# Reading a minibinder interface on a bacterial four-helix bundle

The surface this binder covers lies on a bacterial four-helix bundle protein, where an interhelical loop and its flanking helices sit beside the two ends of the chain. It offers a hydrophobic patch with a polar, partly charged rim.

Target sequence: MKRDIVERTYSLALRIIKFVKTLPKETSVFVLGRQLVASGTSIAANVEEAQGAFSKDDFIYKMQTAFKEALETNLWLRLIFDAKLSDASELKSLLQESTEIKKILASIVKNSKK

Starting binder, 65 residues: MSYLTVKELLDDRGFVEAFFQAIGGGMIDEKADEFLKILKKKPDSEKMTFAEIMALAREVDAQFQ

On the target, Phe59, Met63 and Ile108 form the patch, and the loop runs from Ala53 to Ser55. The rim includes Gln51, Lys56, Ser107, Asn111 and Ser112.

Every structure and effect on binding here is a computed estimate, and none has been measured. Each mutant is built from the best design so far, called the parent, and judged against it. The starting binder has no reliably predicted position on the target.

## 1. Ser2Gly, Phe50Tyr and Asp61Asn

In our computational screen, Ser2Gly, Phe50Tyr and Asp61Asn together are predicted to weaken binding. They make the binder's N-terminal loop more flexible, and in helix 4 add a hydroxyl and remove a charge. Neither design docks reliably, so contacts cannot explain the loss.

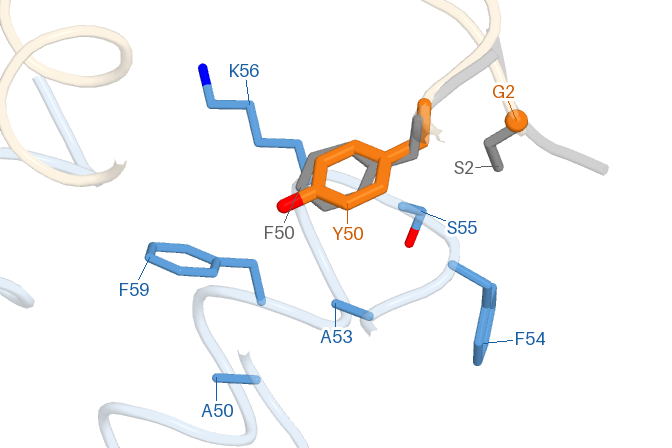
Binder edits Phe50Tyr and Ser2Gly, old side chains in gray and new in orange, with target residues including Phe54, Lys56 and Phe59 in blue. The close-ups each come from a single predicted structure, whose polar contacts are dashed; the description keeps to bonds found in a majority of the models.

## 2. Ile23Glu, Gly24Tyr and Asp61Gln

With Ile23Glu, Gly24Tyr and Asp61Gln installed, the binder is expected to prove inferior. Helix 2 gains a charge, the following loop trades glycine for a bulky ring, and helix 4 loses a charge. Placement stays uncertain, and any of these could be responsible.

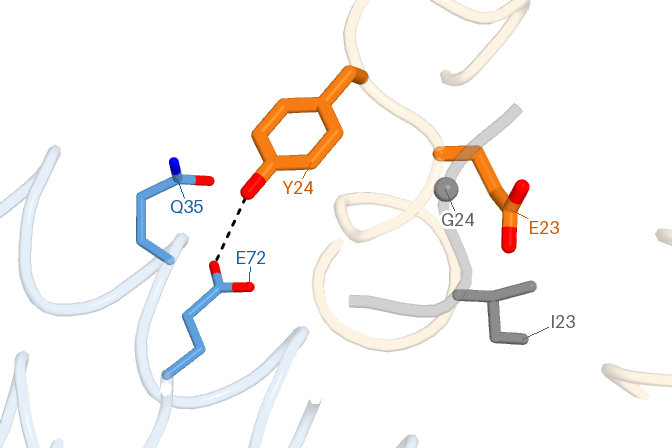
Binder edits Ile23Glu and Gly24Tyr with target Gln35 and Glu72, the parent overlaid on the mutant's pose.

## 3. Asp12Asn

Asp12Asn presumably makes the binder inferior to the parent in modelled binding. This loop edit keeps the side chain's size but removes its negative charge. That suggests the charge is useful, although neither model establishes a partner for it.

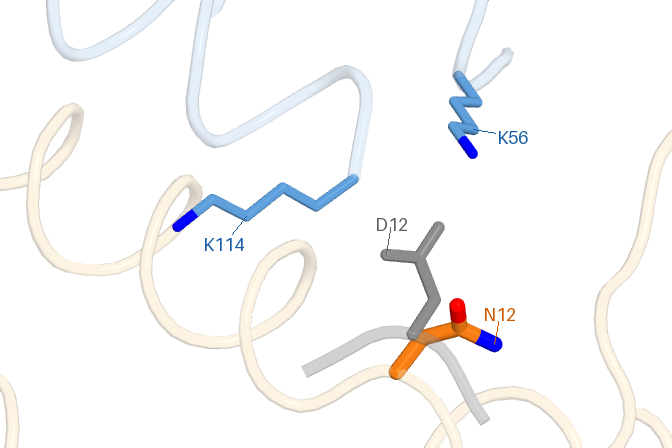
Binder edit Asp12Asn with target Lys56 and Lys114.

## 4. Ile23Leu

When it comes to Ile23Leu, predicted binding gets worse. This helix 2 edit keeps the hydrophobicity and only moves a branch point. Shape may therefore matter, but there are no trustworthy contacts to show how.

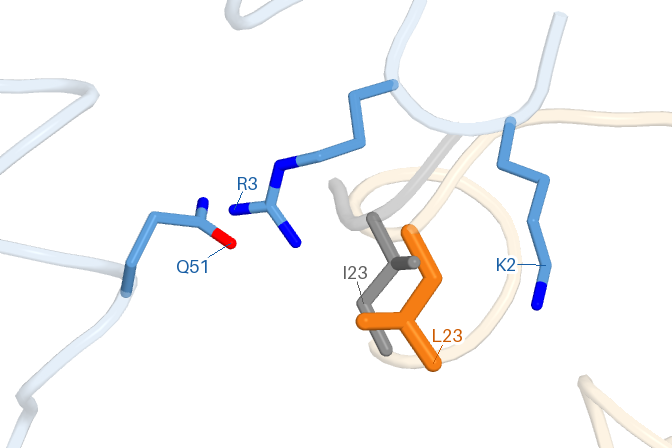
Binder edit Ile23Leu with target Lys2, Arg3 and Gln51.

## 5. Gly14Ser, Gln21Tyr and Gly25Asn

The screen predicts that Gly14Ser, Gln21Tyr and Gly25Asn weaken binding. Two glycines, in helix 2 and the loop after it, gain polar side chains, while a helical amide becomes aromatic. With the docking unresolved, the cause is unclear.

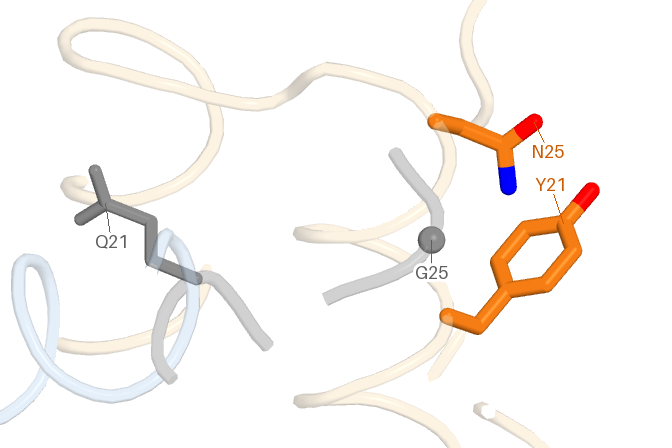
Binder edits Gln21Tyr and Gly25Asn, the parent overlaid on the mutant's pose, with no target residue near enough to draw.

## 6. Asp12His, Phe15Glu and Met54Gln

Carrying Asp12His, Phe15Glu and Met54Gln, the binder is expected to prove roughly equivalent. A loop loses an acid, helix 2 trades a ring for an acid, and helix 4 becomes more polar. A tie between two poorly placed binders says little about what a formed interface would tolerate, and the parent stays.

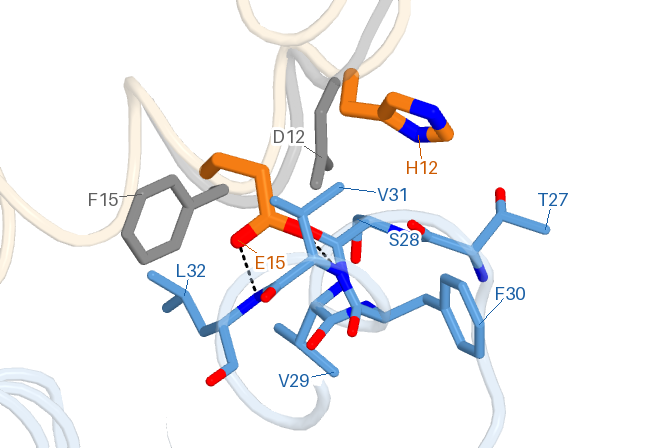
Binder edits Phe15Glu and Asp12His with target Thr27 through Leu32, the parent overlaid on the mutant's pose.

## 7. Gln21Met, Ile23Val and Asp61Thr

In terms of predicted binding, Gln21Met, Ile23Val and Asp61Thr leave the binder on par with the parent. Helix 2 loses an amide and has a hydrophobic side chain shortened, while helix 4 loses a charge. No dependable interface emerges, and the edits are dropped.

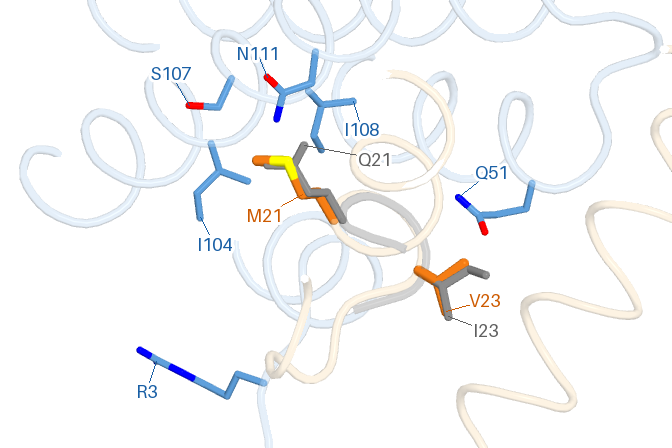
Binder edits Gln21Met and Ile23Val with target residues including Gln51, Ser107, Ile108 and Asn111.

## 8. Gln21Asn

With Gln21Asn, computed binding gets worse. Asparagine keeps the amide but has less reach and is less comfortable in a helix. Either could matter in helix 2, and the uncertain models cannot separate them.

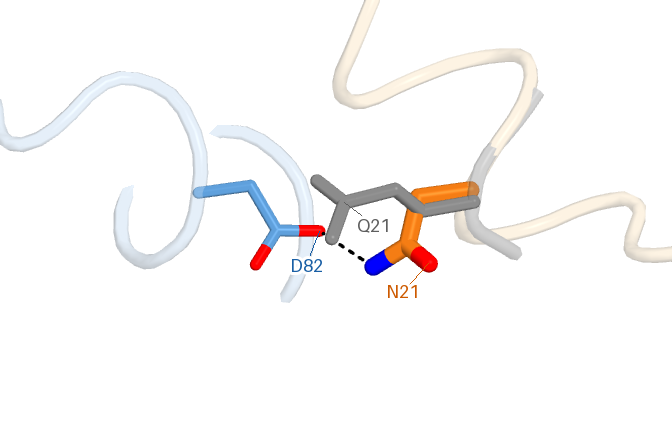
Binder edit Gln21Asn with target Asp82, the parent overlaid on the mutant's pose.

## 9. Ala22Thr

In the screen, Ala22Thr is predicted to leave binding about unchanged. A slightly larger, hydroxyl-bearing side chain in helix 2 does not settle the binder's placement, so alanine stays.

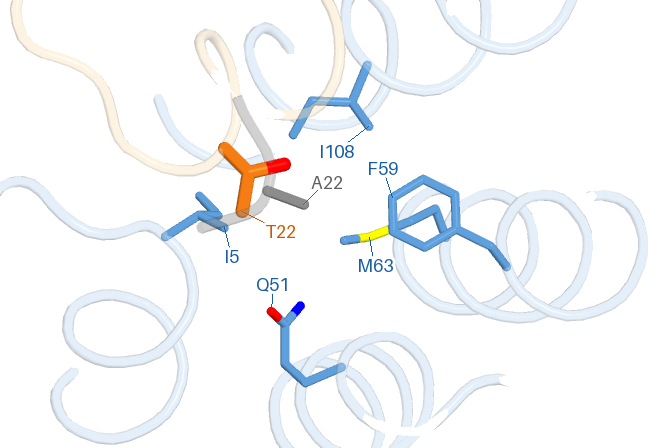
Binder edit Ala22Thr with target Ile5, Gln51, Phe59, Met63 and Ile108.

## 10. Phe50Leu

With Phe50Leu installed, the design is expected to be an inferior binder. Both leucine and, among other edits, tyrosine now accompany losses at this helix 4 position. A plain aromatic ring may suit it best, though these models supply no firm contacts as evidence.

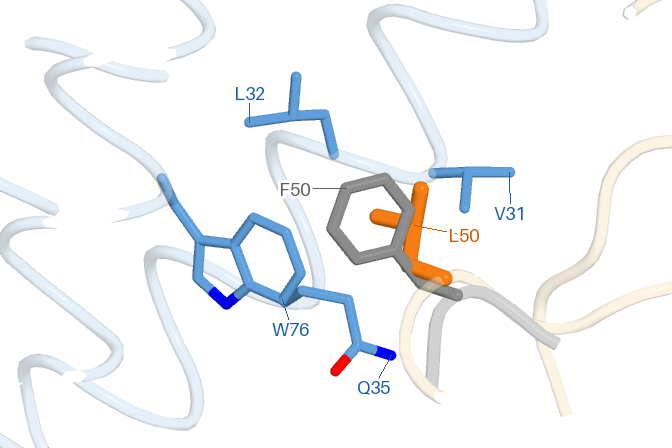
Binder edit Phe50Leu with target Val31, Leu32, Gln35 and Trp76, the parent overlaid on the mutant's pose.

## 11. Met1Ser

Met1Ser presumably makes the binder superior to the parent in modelled binding. The binder now takes a credible position, with its small, polar Ser1 just grazing target Ser55. So faint a contact from the terminal loop hardly explains the gain. This mutant becomes the parent.

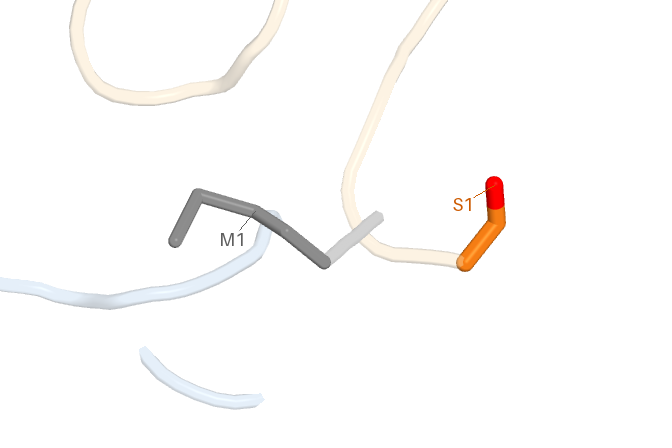
Binder edit Met1Ser, the previous parent overlaid on the mutant's pose, with no target residue near enough to draw.

## 12. Glu17Val

When it comes to Glu17Val, predicted binding gets far better. Position 17, in helix 2, only brushes target Asn111 both before and after, and the new contacts belong to its neighbors. Binder Ala18 now rests against target Ile108, while binder Ala22 meets target Met63 and hydrogen bonds through its backbone to target Gln51.

Removing a charge at the rim plausibly lets the helix seat its small alanines closer to the hydrophobic patch. An edit can thus matter greatly while its own contacts scarcely change. Val17 joins Ser1 in the parent.

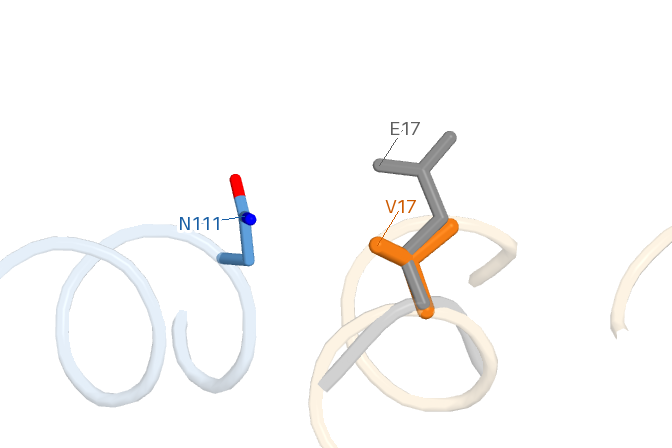
Binder edit Glu17Val with target Asn111.

## 13. Gln21Ile

Our screen predicts that Gln21Ile weakens binding. From helix 2, the parent's Gln21 hydrogen bonds to target Ser107 and Asn111 while lying against Ile108. Isoleucine touches target Ile108 and Asn111, but its side chain cannot make those bonds.

Elsewhere, binder Ala22 loses its contacts with target Gln51, Phe59 and Met63 and gains a backbone hydrogen bond with Ile5. Binder Val17 presses on target Asn111, and binder Arg58 forms a salt bridge with target Asp4. These gains apparently fail to repay the losses, so Gln21 stays.

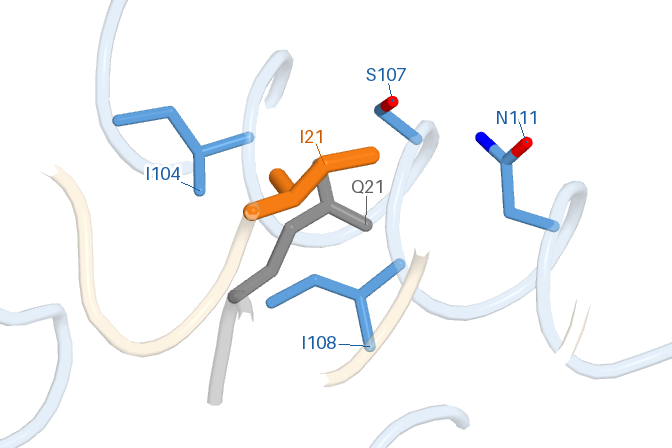
Binder edit Gln21Ile with target Ile104, Ser107, Ile108 and Asn111.

## 14. Ser2Glu, Gly14Asp and Ile23Leu

With Ser2Glu, Gly14Asp and Ile23Leu installed, the binder is expected to prove far inferior. Binder position 2 still skims target Phe54 and Ser55, and position 23 adds target Val6 to its faint contacts with Asp4 and Gln51. Where binder Gly14 lightly touches target Asn111, Ser112 and Lys114, aspartate sits against Asn111.

Meanwhile, binder Ala18 loses its packing with target Ile108, as does binder Ala22 with target Met63. Added bulk at position 14 may prop helix 2 off the patch, but Ile23Leu alone is also unfavorable in mutant 4, so blame cannot be assigned. The parent stays.

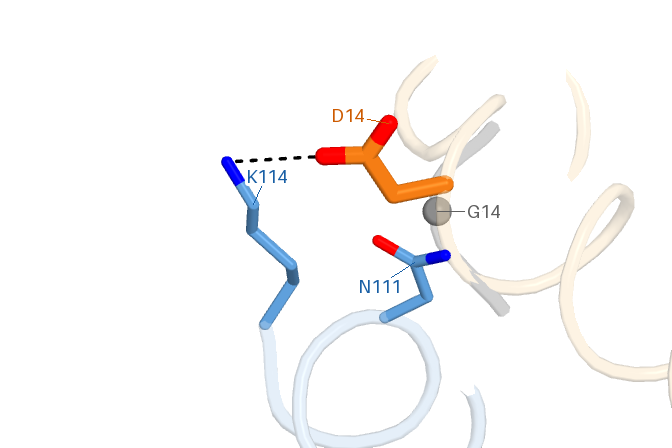
Binder edit Gly14Asp with target Asn111 and Lys114.

## 15. Ser2Glu, Phe19Leu and Met27Lys

In terms of predicted binding, Ser2Glu, Phe19Leu and Met27Lys make the binder superior to the parent. Binder Glu2 grazes target Phe54 and Ser55 as serine does. Leu19, in helix 2, keeps the hydrophobic contact with target Phe59 using a smaller side chain. Binder loop position 27 makes no lasting target contact as either residue.

Leucine may fit more easily, and lysine may suit an exposed loop, but the similar contacts single out no cause. All three edits carry forward, which also makes Ser2Glu a less likely culprit in mutant 14.

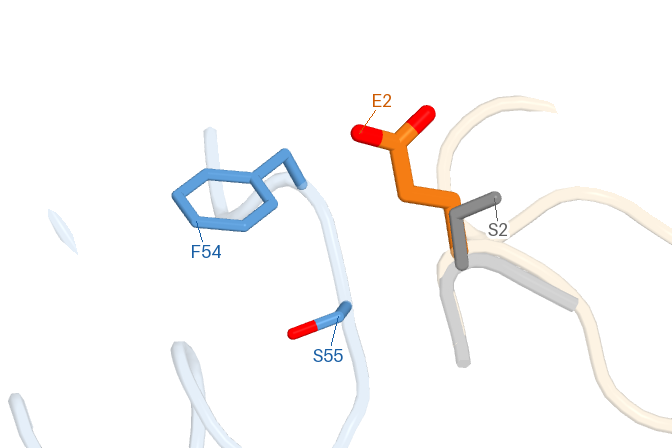
Binder edit Ser2Glu with target Phe54 and Ser55.

## 16. Met54Tyr

With Met54Tyr, computed binding gets worse. The parent's Met54, in helix 4, scarcely reaches target Gln51, whereas tyrosine lies against it and forms a hydrogen bond. These added contacts do not explain the loss; perhaps accommodating the ring costs more than they return. Methionine stays.

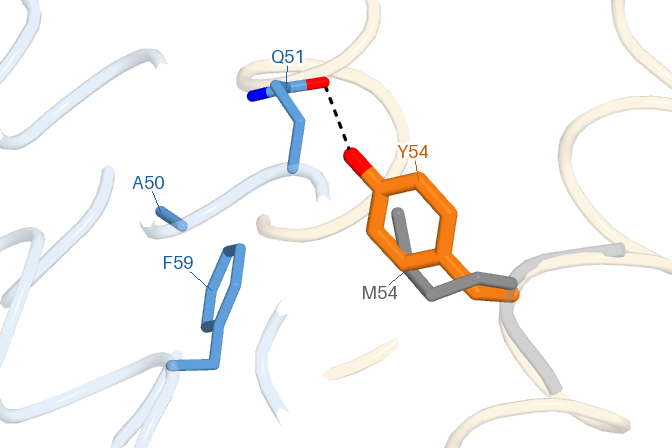
Binder edit Met54Tyr with target Ala50, Gln51 and Phe59.

## 17. Ala18Phe

In our computational screen, Ala18Phe is predicted to weaken binding greatly. The parent's Ala18, in helix 2, nestles against target Ile108, Asn111 and Ser112. With phenylalanine there, the binder no longer docks reliably. The likely reason is that a space suited to a methyl group cannot take a ring, and the edit is dropped.

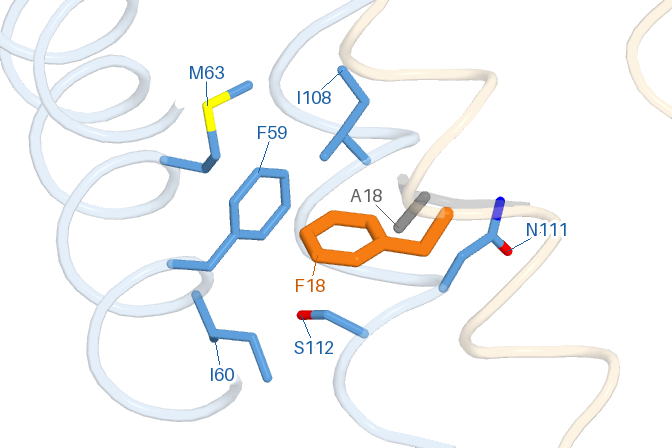
Binder edit Ala18Phe with target residues including Phe59, Met63, Ile108 and Asn111.

## What this target wants from a binder

The best design is mutant 15, carrying Met1Ser, Ser2Glu, Glu17Val, Phe19Leu and Met27Lys. It is predicted to bind far better than the start, with a confidently modelled interface.

Final sequence: SEYLTVKELLDDRGFVVALFQAIGGGKIDEKADEFLKILKKKPDSEKMTFAEIMALAREVDAQFQ

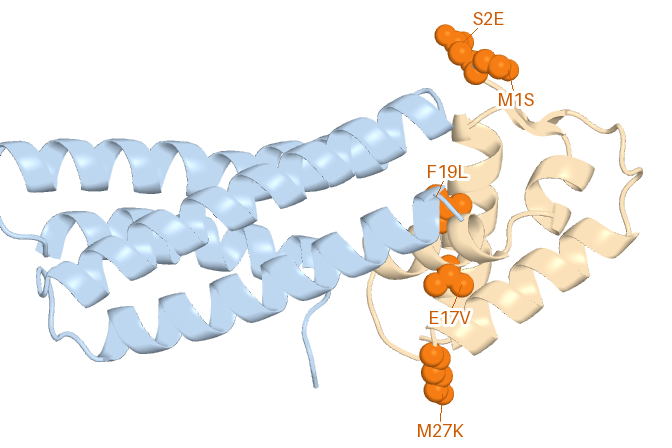
The whole final complex, with the target in pale blue, the binder in pale orange and side chains that differ from the start as orange spheres.

The predictions favor a binder whose helix 2 lies close against the hydrophobic patch. Small side chains appear to allow this: Ala18 fits against target Ile108, and Ala22 meets target Phe59 while its backbone bonds to Gln51. Larger hydrophobic residues flank them, with binder Leu19 on target Phe59 and binder Phe15 on target Lys56, Phe59 and Ser112. Phe15 also shares a backbone hydrogen bond with target Asn111. From helix 4, the ring of binder Phe50 covers target Ala53 through Lys56 as well as Phe59.

At the rim, the models favor polar partners with enough reach. Binder Gln21 bonds to target Ser107 and Asn111, and binder Arg58 to the backbone and side chain of target Gln51. Binder Asp12 forms a salt bridge with target Lys56, against which binder Leu4 also rests. In hindsight, these contacts offer plausible reasons for the losses with Asp12Asn, Gln21Asn and Phe50Leu.

The predictions also prefer valine to glutamate at binder position 17 and serine to methionine at position 1, although both touch the target only lightly. They disfavor a bulky ring at 18, tyrosine at 54, leucine at 23 or 50, asparagine at 12, and asparagine or isoleucine at 21. Above all, they warn against combinations that draw the binder's two helix 2 alanines away from the patch, even when new contacts appear elsewhere.